# Designing a minibinder for a DNA starvation/stationary phase protection protein

The target is the DNA starvation/stationary phase protection protein from an Alphaproteobacteria bacterium.

Target sequence: MSKKKVIDGLISAVADSFVLYIKTQNYHWNVTGPHFKSLHLMFEDQYNDLFSAIDLLAERVRAVGSKVPATYAKYAELTHLEEGHEDLPAEKMIAELLRDQHIIVKTLSSVLKSAQEIGDEVTATIVTDRIEVHQKNAWMLESSIA

Starting binder: SRREKFLEFLAIARIAAERLPGEIGKVSREYFEYIDREGLHEEFESPADFFHDLGRFLKERGYTQREIQRVATRLFRMYQEVHAEVEAARQ

The two are predicted to dock like this:
């Protein structure tokens, strides 16, 4: 029962991470405005990190004994995130990405709790490290709204 | 102002680098010495520019993505601790 919760939570984290990866890449390409250069580079750093995180989380799903649902339709069904929109002003792009960091932290925190309940310290370490990254990313996005 | 907020970030991050122990502390201080020597921080507009350039600095020196992220998150954690101390002292 708790092992299934860890698996399901990790699968959700993969989907959230993939959708955020796509969304951040969308905004990396489409952002405009006086702070273009800083936002362009920040979004690139964040989606490159997400690319690595997807693999890390998906491999953990496999290690704990499950296949990874990994089609674009499955990601859309499983994610807690909303799609991005390429024509938003920069402030709204930042606000959407900021909200998404908090959503992913919530997803990862649920996995952390489930992993701790069954003594899965490897999963707990992985998701704790990801939570810290997303909290830093949220802070950086919040600082960009100024 | 945006510039004033960024300069405050740099000042506190510098203190954080001085407090960090071990290899992460050493490389963080090396980065500050490097940007001071090159004047690179004058082109930065936000903390995002700082962390982006830190990543570039570390990558050029052979650090892996995982190691780069570890340095960045440890420096950021110490920054938050120092920032909280500064805010408490202002009260």
């Amino acid at each position: 029962m708790s092992k299934k919760k860890v698996i399901d939570g990790l699968i959700s984290a993969v989907a959230d991470s993939f959708v955020l990866y796509i969304k951040t890449q969308n905004y990396h390409w489409n952002v405009t405005g006086p702070h273009f250069k800083s936002l362009h580079l920040m979004f690139e750093d964040q989606y490159n990190d997400l690319f690595s995180a997807i693999d890390l989380l998906a491999e953990r799903v496999r290690a704990v004994g499950s296949k990874v649902p990994a089609t674009y339709a499955k990601y859309a069904e499983l994610t807690h995130l909303e799609e991005g929109h390429e024509d938003l002003p920069a402030e709204k792009m930042i606000a959407e990405l900021l909200r998404d960091q908090h959503i992913i932290v919530k997803t990862l925190s649920s996995v952390l709790k489930s992993a701790q309940e069954i003594g899965d310290e490897v999963t707990a370490t992985i998701v704790t490290d990801r939570i810290e990254v997303h909290q830093k990313n949220a802070w950086m996005l919040e600082s960009s709204i100024a | 102002s945006r510039r004033e907020k960024f300069l405050e970030f740099l000042a506190i991050a510098r203190i954080a680098a001085e407090r960090l122990p071990g290899e992460i502390g050493k490389v963080s201080r090396e980065y500050f010495e490097y940007i001071d020597r090159e004047g690179l921080h004058e082109e930065f507009e936000s903390p995002a520019d700082f962390f982006h350039d830190l990543g570039r600095f570390l990558k050029e020196r052979g650090y892996t993505q995982r190691e780069i992220q570890r340095v960045a998150t440890r420096l950021f954690r110490m920054y938050q601790e120092v920032h909280a101390e500064v805010e408490a002292a202002r009260q």

All structures and binding effects here are computed predictions, and experiments might show something different.

1. What does F9I/H52L do to the starting binder, our first working design? The mutant underperforms in silico. Ile9 still rests on target Trp139, and Leu52 packs against target Leu41, Met42 and Asp45, but leucine cannot make the hydrogen bond that His52 forms with Asp45. Binder Asp49 also loses its bond to target Ser38, so lost polar contacts may be the cost.

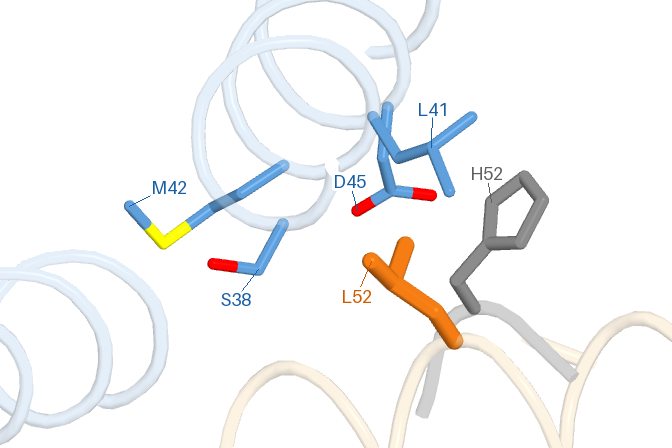
H52L beside target Ser38, Leu41, Met42 and Asp45, with the old side chain gray, the new one orange and target residues blue. Here and below, any dashes link polar atoms that lie close in one sampled model; the text follows the consensus of the predictions, so the two can differ.

2. How does R2E/D49S fare? It is expected to reduce affinity. Binder Arg2 lies against target His35 and binder Asp49 hydrogen-bonds to target Ser38, whereas neither shorter replacement keeps a lasting contact. Either swap could be responsible.

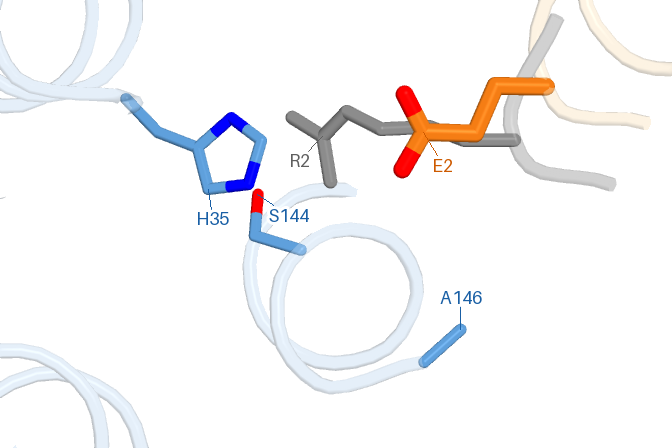
R2E near target His35, Ser144 and Ala146.

3. What about D49F alone? Predicted binding is about unchanged, and the swap is not kept. The ring gives up the hydrogen bond to target Ser38 and lies across Lys37, Ser38 and Leu41, perhaps an even trade.

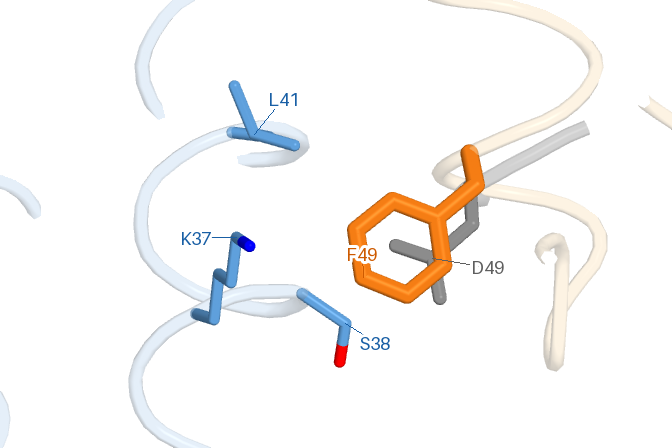
D49F with target Lys37, Ser38 and Leu41.

4. Does R2Y/A72G make a difference? It performs about the same in silico, so the working design stands. Tyr2 contacts target Ala146 in place of His35, while binder position 72 only grazes target Lys136 as either alanine or glycine.

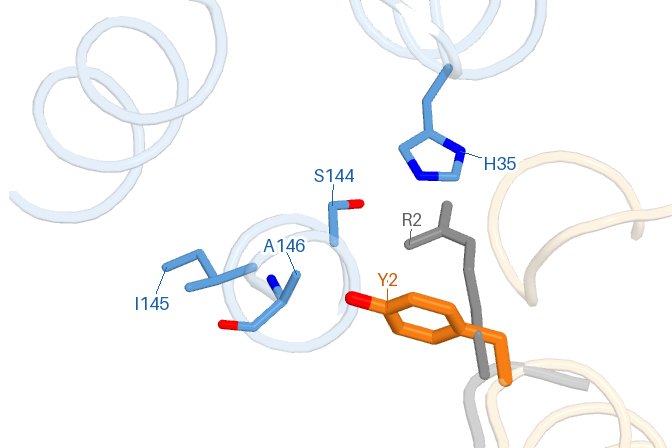
R2Y among target His35, Ser144, Ile145 and Ala146.

5. What follows from S46A/A72K? The pair is predicted to boost binding, and this mutant becomes the working design. In a binder loop, Ala46 loses serine's faint contact with target Ser38. On helix 4, Lys72 brushes target Asp45 as well as Lys136. Such light contacts do not explain the gain.

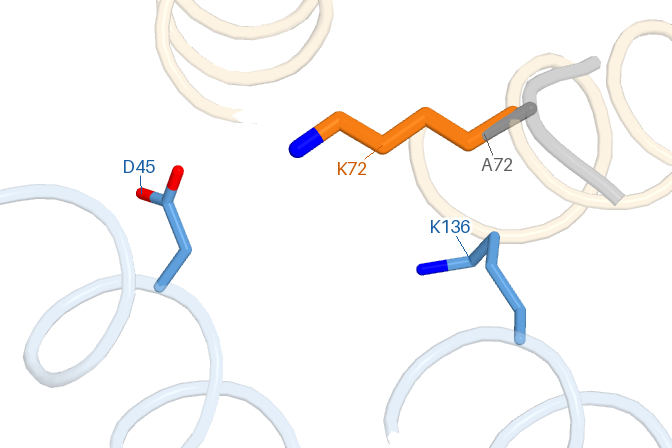
A72K with target Asp45 and Lys136.

6. How does H52R/T73L compare? This mutant is far less likely to bind, by the model. In the working design, His52 hydrogen-bonds to target Asp45 and Thr73 sits against target Glu132 and Val133. The larger replacements may fit poorly, but the mutant cannot be placed reliably on the target, so its contacts are unknown.

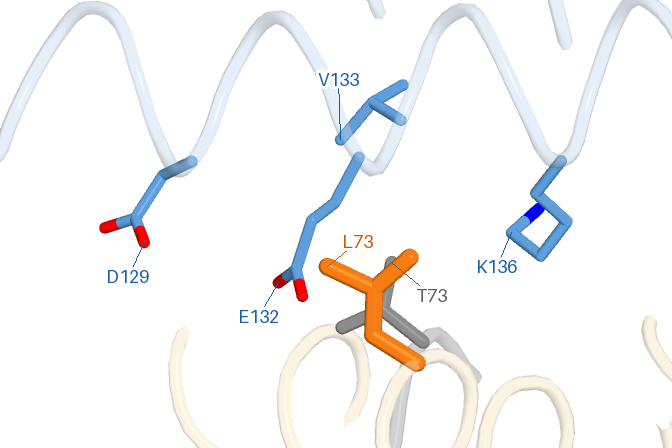
T73L with target Asp129, Glu132, Val133 and Lys136.

7. What happens with A48M/Q65R? Affinity is expected to fall sharply. On helix 3, Ala48 touches just target Met42, while methionine also reaches Ser38, Leu39 and Ser144. Arg65 replaces glutamine's glancing contacts with packing on target Asn48 and a hydrogen bond to Ser52. Added contact need not help, and crowding at binder position 48 is one possible reason.

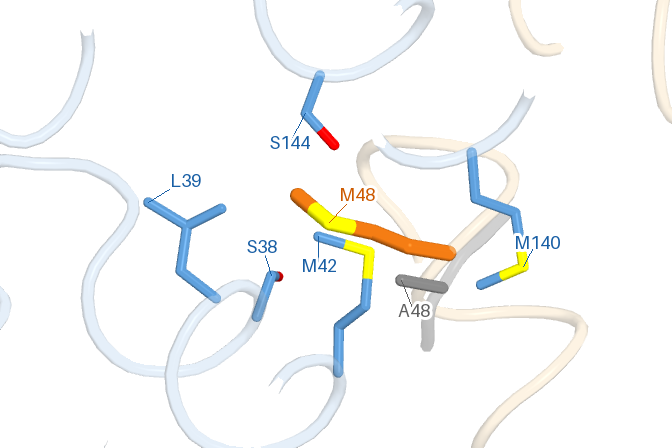
A48M among target Ser38, Leu39, Met42, Met140 and Ser144.

8. Does Q69E help or hurt? It is expected to enhance affinity and joins the working design. Gln69, on helix 4, hydrogen-bonds to target Asp49 and touches Val133. Glutamate stays against both and forms a salt bridge with target Lys136, which apparently outweighs losing the hydrogen bond and sitting near the aspartate's negative charge.

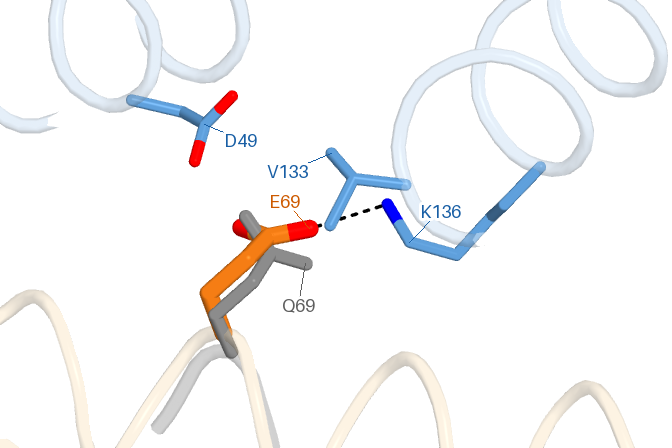
Q69E with target Asp49, Val133 and Lys136.

9. What does T73K do, one helical turn along? It is predicted to diminish binding greatly. Lys73 reaches target Glu132 and forms a salt bridge with Asp129, but gives up threonine's packing on Val133 and Lys136. Binder Glu69 also loses its bridge to Lys136. The new charge pair probably cannot repay this disruption.

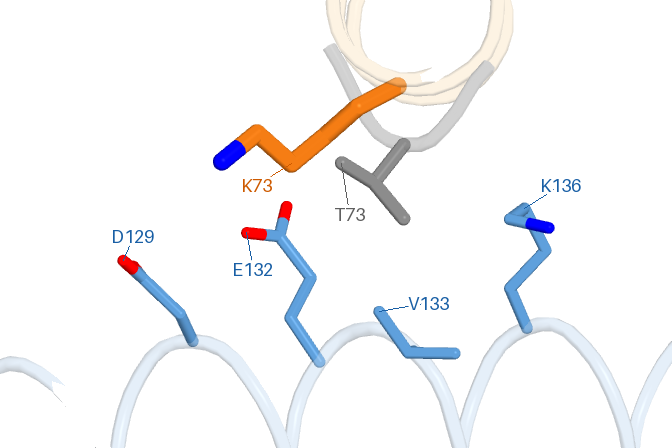
T73K beside target Asp129, Glu132, Val133 and Lys136.

10. Where does E69Y/F76V lead? The mutant underperforms badly in silico. It removes both the charge that pairs with target Lys136 and the ring that lies on target Lys136 and Trp139. Either loss could matter, and the modelled complex is too uncertain to show what the replacements do.

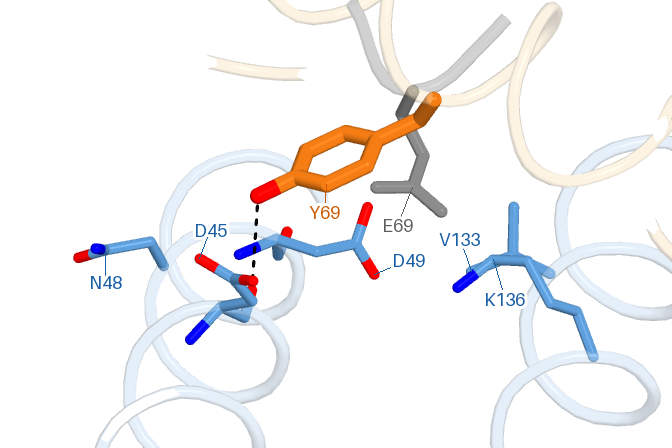
E69Y with target Asp45, Asn48, Asp49, Val133 and Lys136.

11. And P47L/E69R? By the model, binding becomes much less likely. Leu47 keeps proline's contact with target Trp139. Arg69 forms a salt bridge with target Asp49, but the bridge to Lys136 is gone and the new positive charge sits near target Arg130. This suggests the site prefers an acid, although losing proline from helix 3 may contribute.

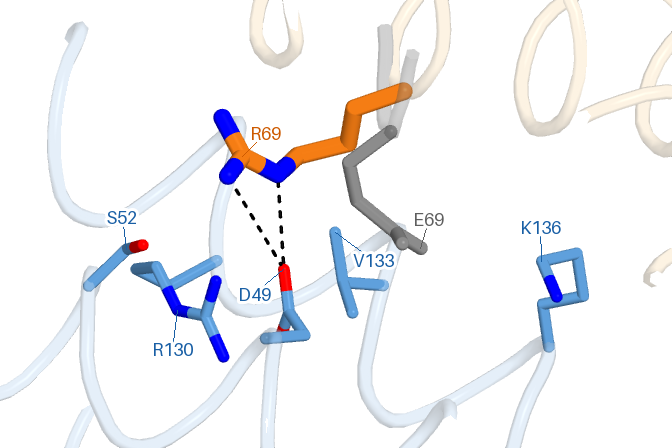
E69R among target Asp49, Ser52, Arg130, Val133 and Lys136.

12. What is the effect of H52M by itself? It is expected to reduce affinity substantially. Methionine packs against target Leu41 and Asp45 as histidine does, but makes no hydrogen bond to Asp45, and binder Glu69 now lies close to that same acid. Packing alone seems insufficient here, in keeping with the earlier leucine mutant.

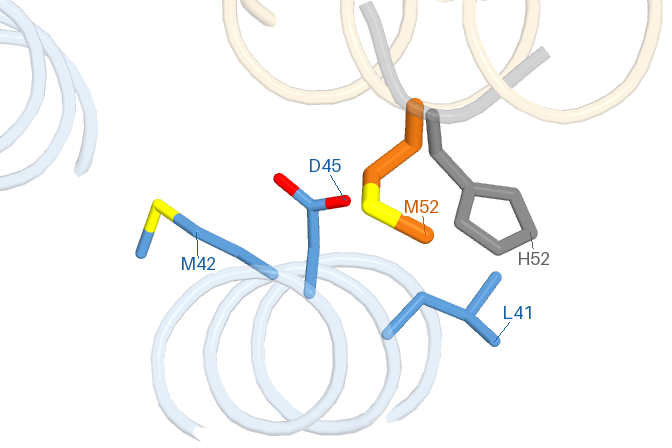
H52M with target Leu41, Met42 and Asp45.

13. How does T73V/R77N turn out? It outperforms the working design in silico, and both swaps are carried forward. Valine, a nonpolar match for threonine's shape, keeps the packing on target Val133 and Lys136 and adds Glu132. Asn77 hydrogen-bonds to Glu132 in place of arginine's salt bridge, while binder Arg70 gains bridges to target Asp129 and Glu132. The benefit could come from either swap or both.

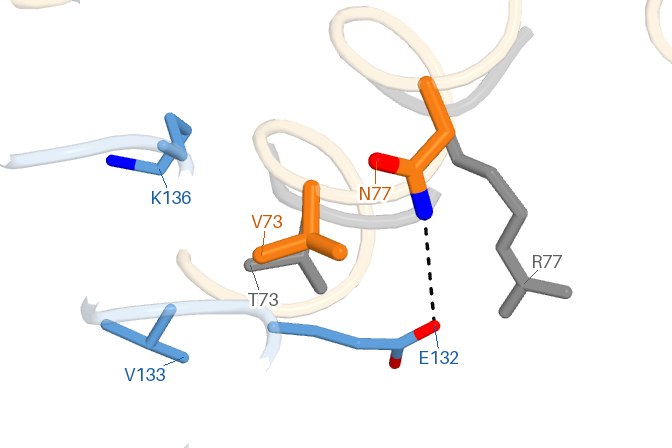
T73V/R77N with target Glu132, Val133 and Lys136.

14. What comes of A48F? Predicted binding drops steeply. The ring extends beyond alanine's partner, target Met42, to Leu41 and Asp45, while binder Arg70 loses its bridge to target Asp129. Together with the methionine mutant, this suggests that bulk at position 48 disturbs how the binder sits.

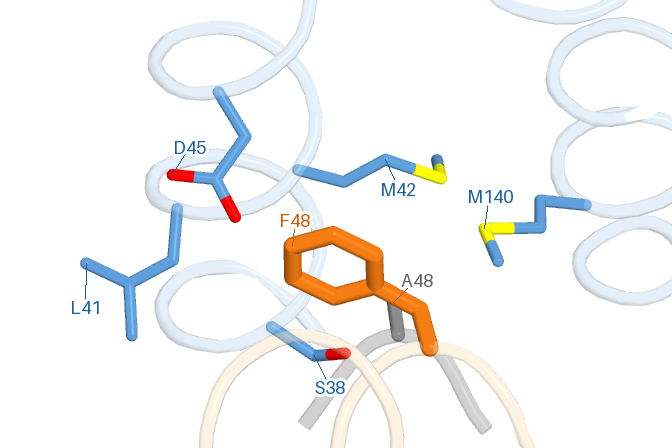
A48F among target Ser38, Leu41, Met42, Asp45 and Met140.

15. Does V73A change the picture? The mutant is much less likely to bind, by the model. Valine nestles against target Glu132, Val133 and Lys136, but alanine scarcely reaches that surface, and binder Arg70 loses its bridge to Glu132. Alanine probably leaves the site underfilled.

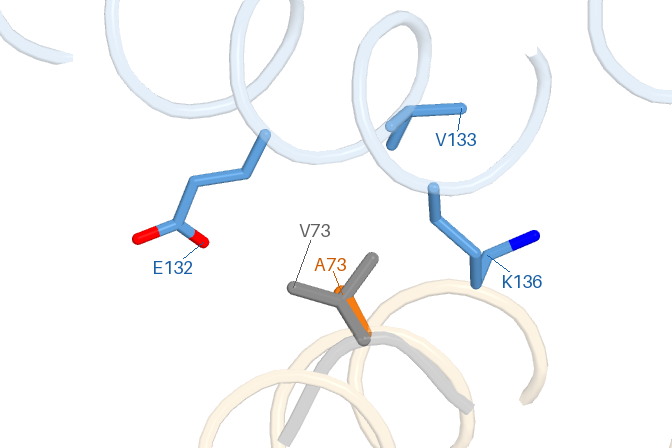
V73A facing target Glu132, Val133 and Lys136.

16. What does K72Y bring? It underperforms by a wide margin in silico. Tyrosine leans on target Lys136, as Lys72 does in the working design, so the direct contact explains little. The cost may be indirect, since binder Glu69 loses its packing on target Asp49 and binder Arg70 its bridge to target Asp129.

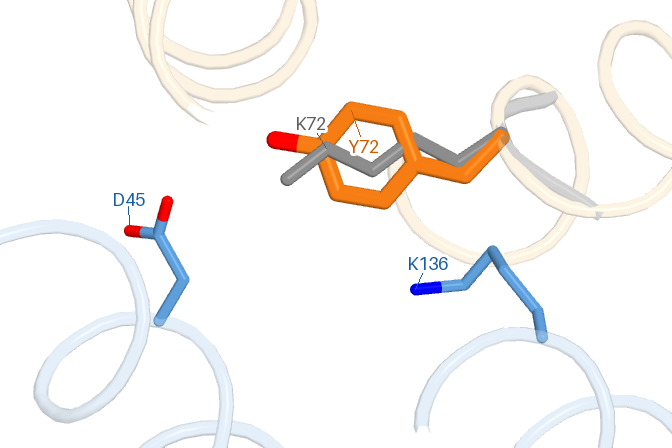
K72Y beside target Asp45 and Lys136.

17. How does P47I/V73H do? It is predicted to diminish binding severely. The swaps replace the proline resting on target Trp139 and the valine against target Glu132, Val133 and Lys136. Histidine may be too large or polar for that spot, but no trustworthy arrangement of the complex emerges, and neither swap can be singled out.

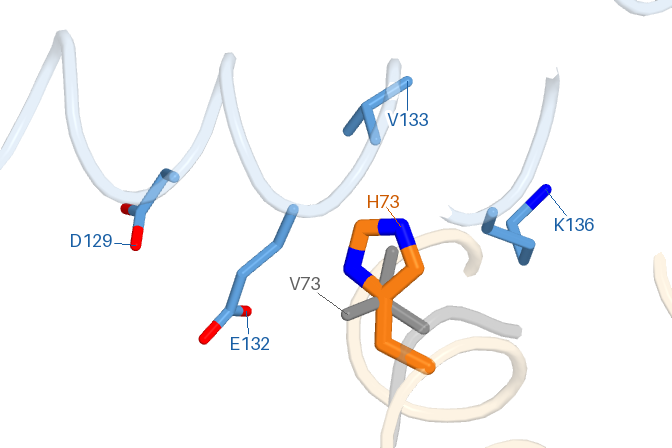
V73H with target Asp129, Glu132, Val133 and Lys136.

The best design overall is mutant 13, which carries S46A/Q69E/A72K/T73V/R77N. It far outperforms the starting binder in silico, and its interface is predicted with confidence.

Final sequence: SRREKFLEFLAIARIAAERLPGEIGKVSREYFEYIDREGLHEEFEAPADFFHDLGRFLKERGYTQREIERVKVRLFNMYQEVHAEVEAARQ

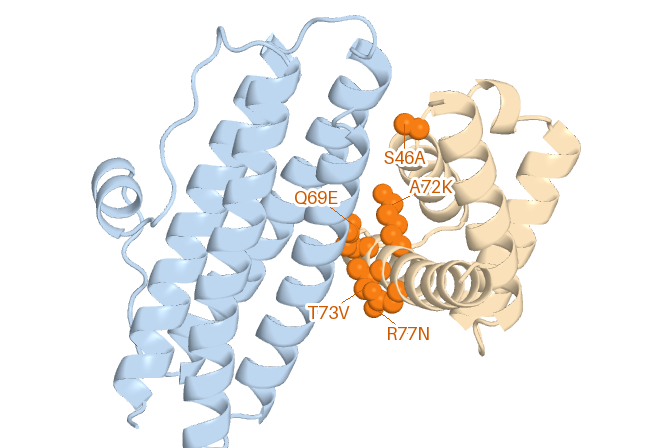
The final complex, with the target pale blue, the binder pale orange and side chains that differ from the start as orange spheres.

So what does this target want? The predictions favor a binder that covers its nonpolar side chains, with Phe9, Pro47, Phe76 and Tyr79 on target Trp139, Phe51 on target Met140, and a small Ala48 on target Met42. Binder position 52 does best as histidine, which both packs and hydrogen-bonds to target Asp45. Binder positions 2 and 49 appear more tolerant, accepting aromatic rings that keep some contact.

Along helix 4, the predictions favor matched charges around a compact, branched Val73. Glu69 pairs with target Lys136, Lys72 lies against that same lysine, Arg70 pairs with target Asp129 and Glu132, and Asn77 hydrogen-bonds to Glu132. In the binder, they argue against bulk at 48, nonpolar replacements at 52, loss of the acid at 69, tyrosine at 72, and either larger or smaller side chains at 73, even when a swap offers a new contact.